# Reading a nanobody's interface with ArsR

The starting design is a 115-residue nanobody modelled against the bacterial regulatory protein ArsR.

Target: MLEALLGTKNRELTLQYLLVFNEGYAREIAKYFDVSLPSIQNQLQHFEANGLALSKMSGRTKVYFLNPRYAFLEELTALLVKARSYYKPELKEKFEMQRKRPRRVGKPL

Starting nanobody: QLQLVESGGGLVQAGGSMRLSCAASRNIKDYNMGWHRQAPGKQRELVAKIVYGVTLYADSVKGRFTISRDNTKNTVYLQMNSLKVEDTAVYYCAAFDGDYGEQYWGQGTQVTVSS

The two are predicted to dock like this:
């Protein structure tokens, strides 16, 4: 939907993932959308280098989340929410589900 | 270490309304707050959330449910109208600290919609 503005479909999908699920790491995002891991890694690294995303270490895994201090985050969020309303039902459904398996107490699904 | 406590769940007839509350142990002004639910035998799903100043809803609840918050009371609400049997689930309050990347969950509250 936003490829003309964002450059790639994978960049749009990565932003949608972080918006809907709050955080993510490269391998889980790539697997979630069945796309190449390097493509997602490149998007996340680009976001962090330019202040759109932050990261933290969770064990050995680098976990990314959107930077609440990014100046245009509210406007970007509104645009992403609008774009999502035009997705085909199959893709929309991916953004309404959590993990398939329950996690232990204190760990999100 | 934010603590979240849901309340307001229970039994309600189809077509009815119910309001869930989520009390936070500290100020929630800068948190991304949301509601999720998990029905028996199904995956946990997003219901609604307030993220970076914007609200978003699952398609299944759009137009029937409203998320809101009162930062002076450190409380998030889910107003559920036109309830359906399919809305039966455990509802979980969620908070995400965007400054530190920390996710918090409540223990959940049961909502049961009878026909």
């Amino acid at each position: 939907m936003l490829e003309a503005l964002l450059g790639t479909k994978n960049r749009e999908l990565t932003l949608q993932y972080l918006l809907v699920f709050n955080e993510g790491y490269a391998r889980e995002i790539a697997k979630y959308f069945d796309v190449s891991l390097p493509s997602i890694q490149n998007q996340l690294q680009h976001f962090e280098a330019n202040g759109l995303a932050l990261s933290k270490m969770s064990g050995r895994t680098k976990v990314y989340f959107l930077n609440p201090r990014y100046a245009f985050l509210e406007e970007l969020t509104a645009l992403l929410v609008k774009a999502r309303s035009y997705y085909k039902p199959e893709l929309k459904e991916k953004f309404e589900m959590q993990r398939k398996r329950p996690r232990r107490v204190g760990k999100p699904l | 270490q934010l603590q979240l406590v849901e309340s307001g769940g229970g039994l309600v007839q189809a077509g009815g309304s119910m309001r869930l509350s989520c009390a936070a142990s500290r100020n929630i002004k800068d948190y991304n707050m949301g509601w999720h639910r998990q029905a028996p035998g199904k995956q946990r799903e997003l219901v609604a959330k307030i993220v970076y100043g914007v609200t978003l809803y699952a398609d299944s609840v759009k137009g029937r449910f409203t998320i809101s918050r009162d930062n002076t009371k450190n409380t998030v609400y889910l107003q559920m109208n036109s309830l359906k049997v399919e809305d039966t689930a455990v509802y979980y309050c969620a908070a995400f600290d965007g400054d530190y990347g920390e996710q918090y969950w409540g223990q959940g509250t049961q909502v049961t919609v009878s026909s």

Numbering is sequential along each chain, with no antibody scheme. In the binder's CDR2, K49 hydrogen-bonds to target N22 and the backbone of L19 and V20, while Y52 and V54 lie against largely nonpolar patches. In CDR3, F96 rests on target N22, E23 and F65. The framework joins in, with R44 and L46 making backbone hydrogen bonds to target Q98 and E96.

Every effect reported here rests on how a structure prediction model rates the interface, so structures and outcomes alike are computed, not measured. Each round makes substitutions in the best binder so far, the parent sequence, and is judged against it.

## CDR2 and CDR3 across the target face

Q: Say we engineer Y to F at position 31, V to A at position 51 and D to L at position 99. Gain, loss or no real change?

A: A predicted gain. Binder D99 formed a salt bridge with target R69, whereas leucine lies against both P68 and R69, which may suit the proline ring and arginine's aliphatic stem. Binder A51 only grazes target L19, L56 now reaches it, and Y52 loses its hydrogen bond to target L66. Position 31 still has no steady contact. No substitution can take sole credit, and all three enter the parent sequence.

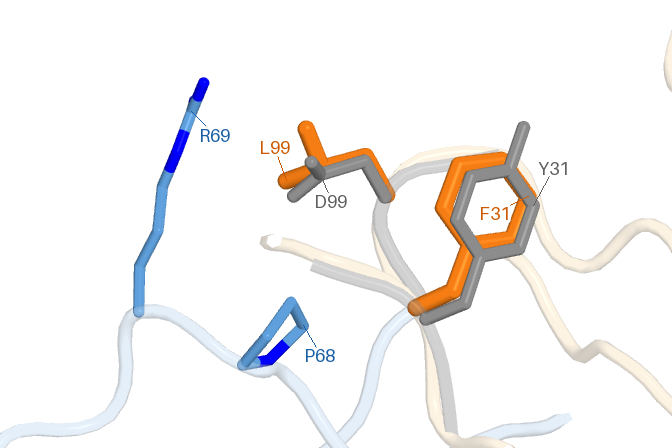
D to L at position 99 and Y to F at position 31, with old side chains gray, new ones orange, and target P68 and R69 blue. In every panel, a dashed line is a polar contact in that particular model; the text counts only contacts that most of the models share.

Q: Should A to Y at position 58 and Y to M at position 100 go into affinity maturation?

A: Optional; predicted binding seems unaffected. Binder Y58 settles against target F95 and E96, where alanine only brushed E96, but the added contact brings no evident benefit. Position 100 skims target K56 and F65 either way. The parent sequence stays.

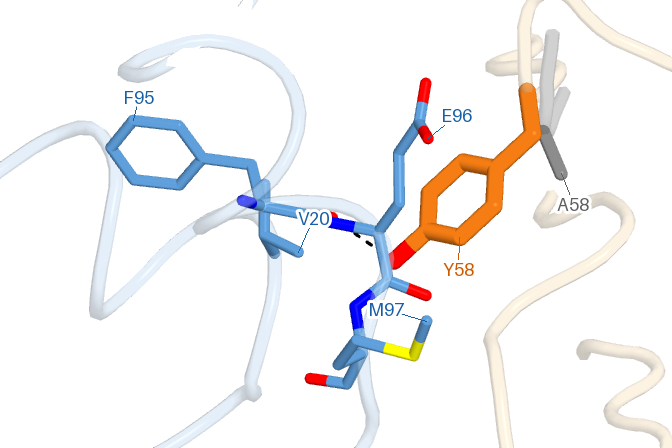
A to Y at position 58, with target V20, F95, E96 and M97.

Q: Is the binder worse after V to P at position 54 and Y to R at position 100?

A: Yes, it is predicted to bind far worse, with no reliable pose. Binder V54 sat on the target helix at T77 and A78, and proline may distort the loop there. An effect from the new arginine cannot be excluded.

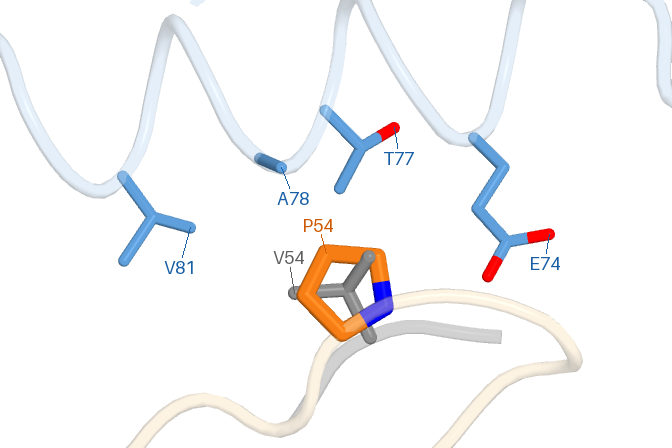
V to P at position 54, overlaid on the parent pose, with target T77, A78 and V81.

Q: Is it deleterious to combine A to F at position 51, Y to F at position 52 and G to N at position 101?

A: Yes, severely so in the prediction, which finds no convincing placement. Binder Y52 lay against target L19, L66, P68 and L73, and phenylalanine keeps that ring. Likelier problems are added bulk at 51 or lost flexibility at 101, whose backbone bonded to target K56.

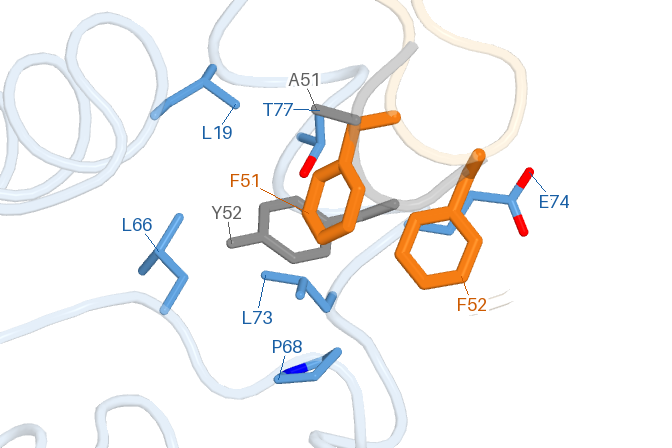
Y to F at position 52 and A to F at position 51, with target L19, L66, P68 and L73.

Q: Do K to W at position 49 and F to S at position 96 cost us any binding?

A: Yes, much of the predicted binding is lost, and the pose becomes uncertain. Tryptophan probably cannot reproduce lysine's hydrogen bonds to target L19, V20 and N22, and serine lacks the ring that covered target N22, E23 and F65. Either could be responsible.

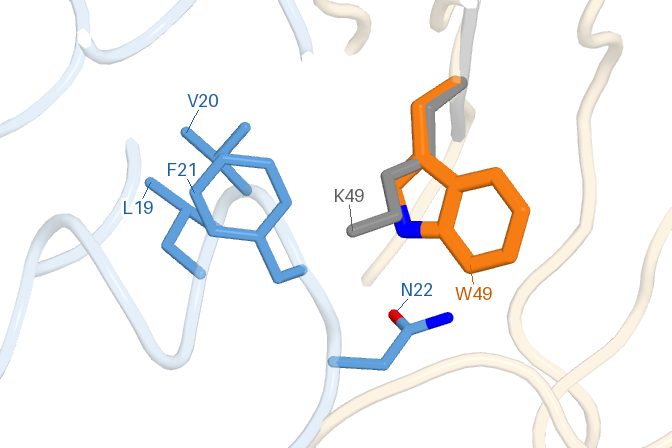
K to W at position 49, overlaid on the parent pose, with target L19, V20 and N22.

Q: Say we introduce Y to W at position 52, L to D at position 56 and L to F at position 99. Gain, loss or no real change?

A: No real change is predicted. Binder W52 keeps target L19, L66 and L73 but loses P68. Binder D56 trades contact with target L19 for a salt bridge to R84, and position 99 stays on target P68 and R69. These exchanges may be individually harmless or may cancel. None is carried forward.

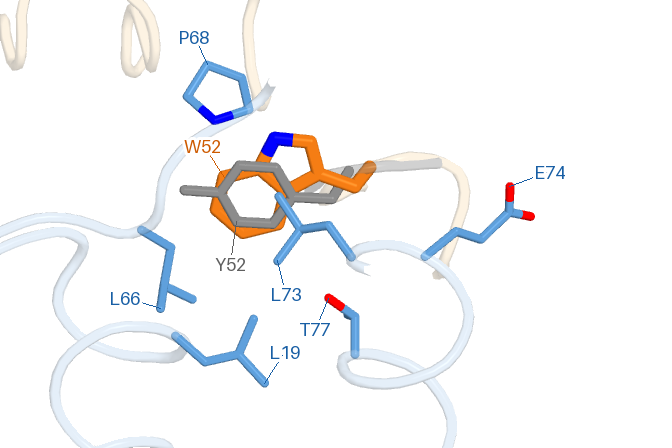
Y to W at position 52, with target L19, L66, P68 and L73.

## The target's N22 loop and T77 helix

Q: Should we adopt K to V at position 49, F to H at position 96 and Y to V at position 100?

A: No; they seem to undermine predicted binding badly, leaving no dependable pose. Valine's side chain cannot donate the hydrogen bonds that binder K49 made around target N22, and histidine puts a more polar ring beside target F65. Binder Y100 had little contact to lose.

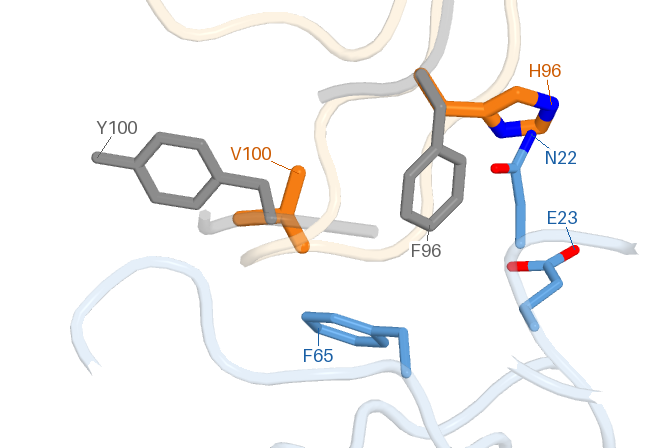
F to H at position 96 and Y to V at position 100, overlaid on the parent pose, with target N22, E23 and F65.

Q: Do V to G at position 54 and Y to R at position 100 make a worse binder than the parent sequence?

A: Yes, far worse in the model, which cannot place it with confidence. Glycine removes the side chain that met target T77 and A78. However, the same arginine accompanied proline at 54, so the two positions remain entangled.

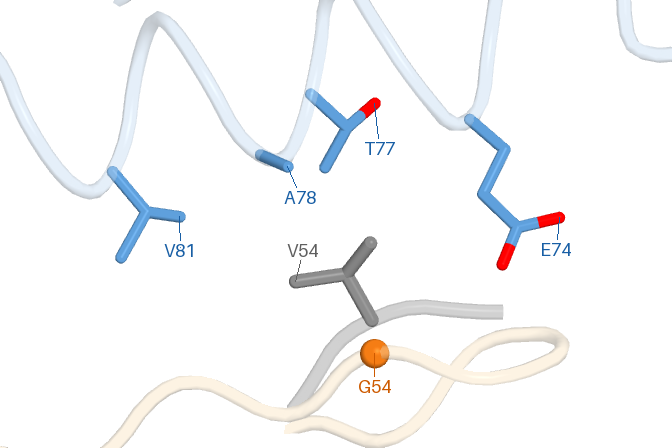
V to G at position 54, overlaid on the parent pose, with target T77, A78 and V81.

Q: Are V to N at position 54 and F to H at position 96 deleterious?

A: Yes, the predicted harm is large, and no clear pose emerges. Both substitutions put polar groups where nonpolar ones met the target, at T77 and A78 and around F65. Burying such groups without hydrogen-bond partners is generally costly, which may apply here.

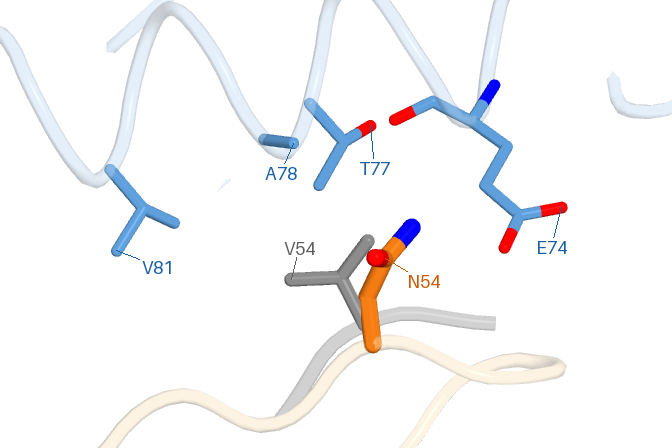
V to N at position 54, overlaid on the parent pose, with target T77, A78 and V81.

Q: Is there a cost to A to S at position 51, A to S at position 58 and F to Y at position 96?

A: Yes, a heavy one in predicted binding, with the pose unresolved. Each substitution adds just a hydroxyl. Both alanines made only glancing contact, so suspicion falls on position 96 and its fit against target N22, E23 and F65, though the serines are not cleared.

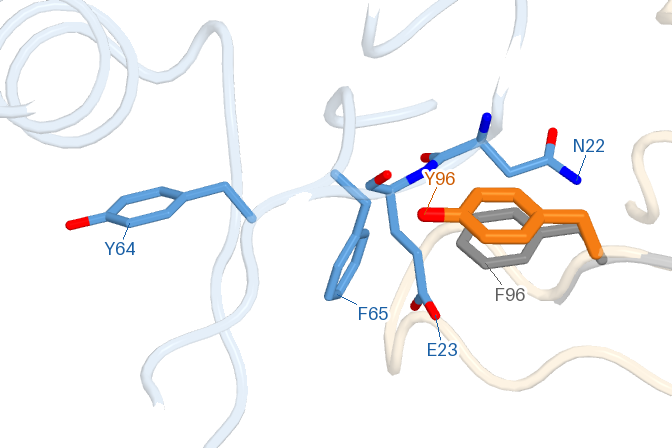
F to Y at position 96, overlaid on the parent pose, with target N22, E23 and F65.

## The target strand at K56

Q: Say we make Y to W at position 52 and G to Y at position 101. Gain, loss or no real change?

A: A large predicted loss, without a trustworthy pose. Tryptophan at 52 was tolerated in other company, which points toward 101. Glycine there bonded through its backbone to target K56, and a large ring may crowd that close approach.

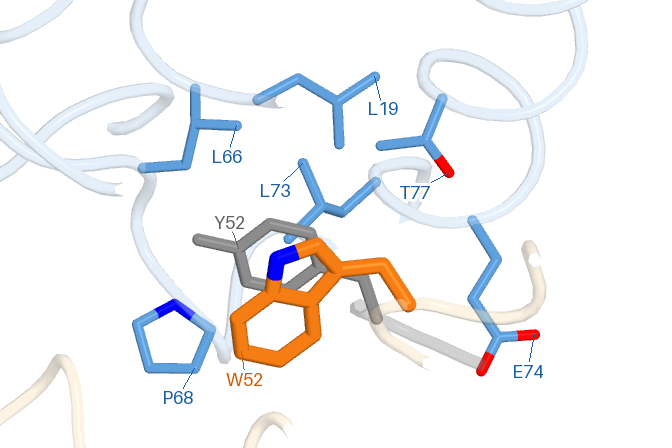
Y to W at position 52, with target L19, L66, P68 and L73.

Q: Should A to I at position 51, G to P at position 101 and E to R at position 102 go forward?

A: No; they seem to weaken predicted binding. Binder P101 keeps the backbone bond and presses on target K56 and F65, while binder I51 and R102 meet target L19 and P108, respectively. But binder F96 loses target E23 and F65, and binder L56 loses L19. The new contacts may displace more useful ones.

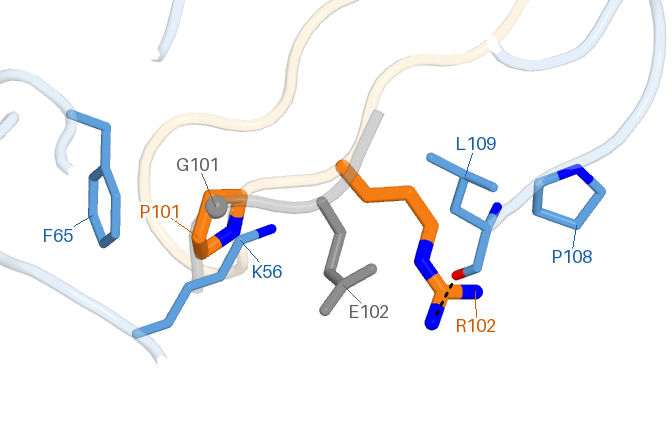
G to P at position 101 and E to R at position 102, with target K56, F65 and P108.

## Around target P68 and the neighboring helix

Q: Is the binder worse after N to Y at position 32, G to F at position 98 and Y to D at position 104?

A: Yes, it is expected to bind far worse, and it sits differently. All three original residues touched only lightly. Now binder Y32 meets target L66, P68 and L73, binder F98 meets target L19, L73 and T77, and binder D104 has no steady partner. The new rings take over the patch that binder Y52 occupied, apparently in a poorer arrangement.

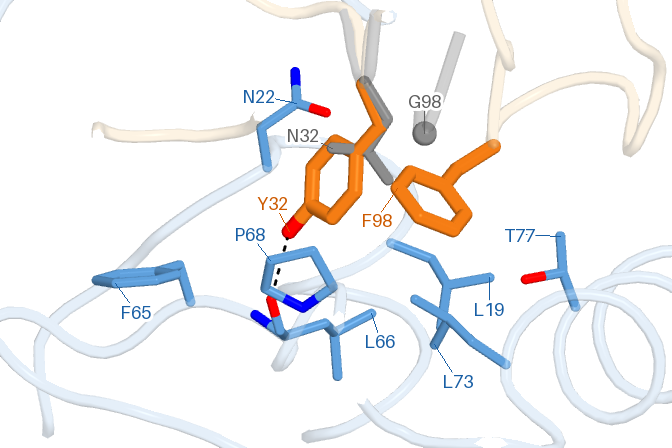
G to F at position 98 and N to Y at position 32, with the old binder overlaid on the new pose and target L19, L66, P68 and L73.

Q: Are Y to M at position 52 and L to Y at position 99 deleterious?

A: Yes, strongly, according to the prediction, and the pose changes. Position 52 leaves its nonpolar patch for a backbone hydrogen bond to target E23. Position 99 moves from target P68 and R69 to V20, R84, F95 and E96. An aromatic ring at 52 may help hold the original orientation.

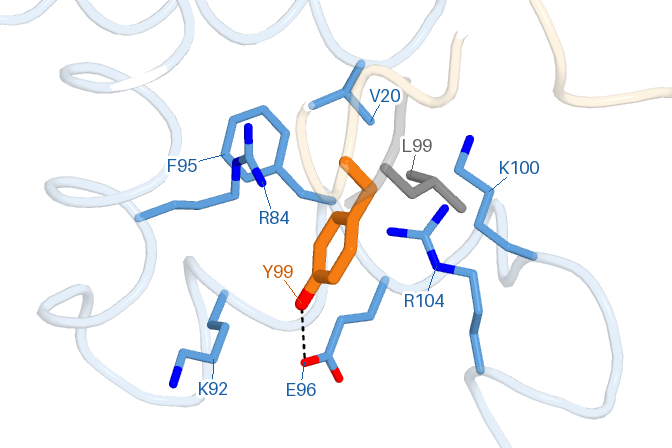
L to Y at position 99, with the old binder overlaid on the new pose and target V20, R84, F95 and E96.

Q: Do F to P at position 96, G to E at position 98 and Y to F at position 100 cost us anything?

A: Yes, predicted binding falls sharply, and no pose is credible. Proline removes the ring that lay on target N22, E23 and F65, while glutamate brings charge to where glycine skimmed nonpolar target L54, F65, L66 and P68. Both look more disruptive than losing a peripheral hydroxyl at 100.

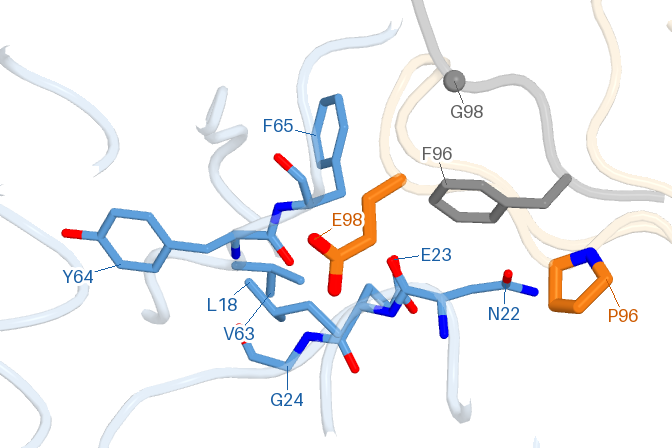
G to E at position 98 and F to P at position 96, overlaid on the parent pose, with target N22, E23 and F65.

Q: Say we build in V to K at position 54 and Y to W at position 100. Gain, loss or no real change?

A: A large computed loss, with no settled placement. Long, charged lysine seems a poor replacement for valine against target T77 and A78. Tryptophan at the lightly engaged position 100 may also contribute.

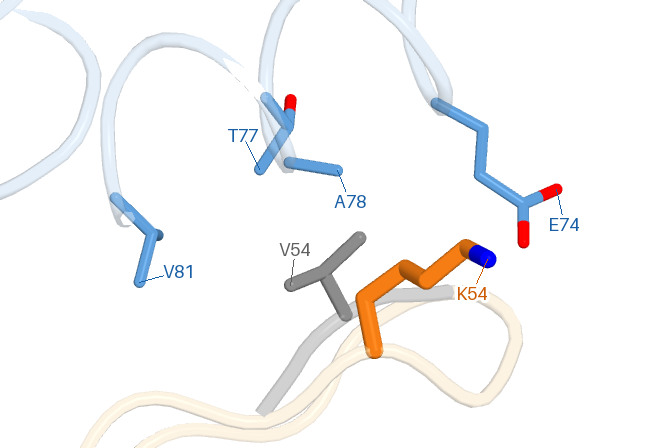
V to K at position 54, overlaid on the parent pose, with target E74, T77 and A78.

Q: Should Y to F at position 52 and G to A at position 98 go into affinity maturation?

A: Yes; they seem to boost predicted binding. Binder F52 keeps target L19, L66, P68 and L73, shedding a hydroxyl that no longer bonded to L66. Binder A98 rests on target P68, which glycine only grazed. Both plausibly improve the nonpolar fit, though their shares are unknown. This becomes the parent sequence.

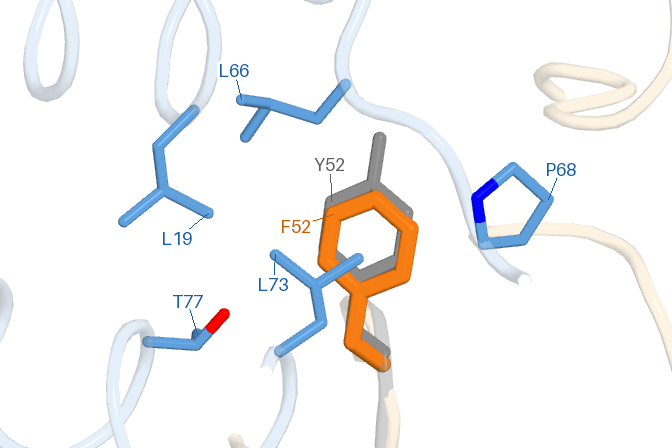
Y to F at position 52, with target L19, L66, P68 and L73.

Q: Is the binder worse after F to Y at position 52, L to Y at position 99 and Q to E at position 103?

A: Yes, it is predicted to bind worse. Position 52 loses target P68, and position 103 loses its hydrogen bond to target N22. These losses appear to outweigh new contacts, including binder Y99 on target R69 and a salt bridge from binder E102 to target R104. The parent sequence stays.

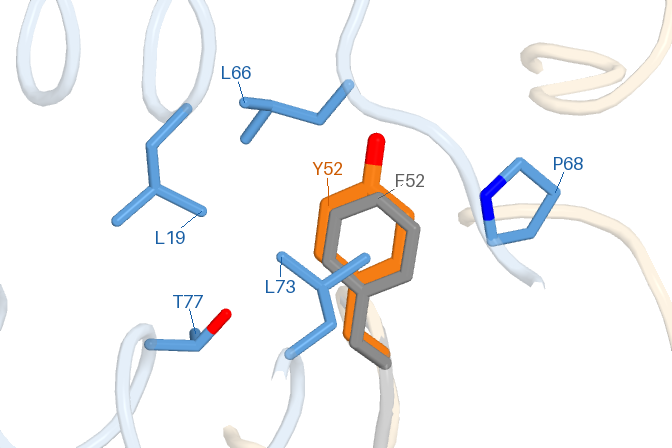
F to Y at position 52, with target L19, L66, P68 and L73.

## The interface as a whole

The best design carries Y to F at position 31, V to A at position 51, Y to F at position 52, G to A at position 98 and D to L at position 99. It is predicted to bind far better than the start, with moderate confidence in the modelled interface.

Final nanobody: QLQLVESGGGLVQAGGSMRLSCAASRNIKDFNMGWHRQAPGKQRELVAKIAFGVTLYADSVKGRFTISRDNTKNTVYLQMNSLKVEDTAVYYCAAFDALYGEQYWGQGTQVTVSS

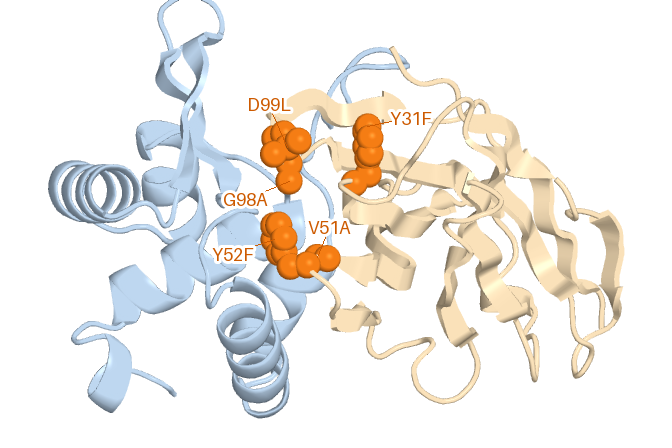
The final complex, with the target pale blue, the binder pale orange and side chains that differ from the start as orange spheres.

The predictions favor a binder that covers the target's nonpolar surface closely. That means an aromatic ring at binder position 52, preferably phenylalanine, against target L19, L66, P68 and L73, with a small alanine at 98 and leucine at 99 beside target P68. They also favor keeping binder V54 on the target's T77 helix and binder F96 against target N22, E23 and F65. Every variant altering either fares far worse, although each carries other substitutions too.

Around this core, the models favor retaining the polar links: binder K49 and Q103 to target N22, binder G101's backbone to target K56, and framework R44 and D59 to target Q98 and K92. They argue against polar or charged replacements at 54 and 96, bulk or charge at 98, and replacing glycine at 101. Extra contacts and salt bridges alone do not ensure better predicted binding, especially when existing packing is given up to make them.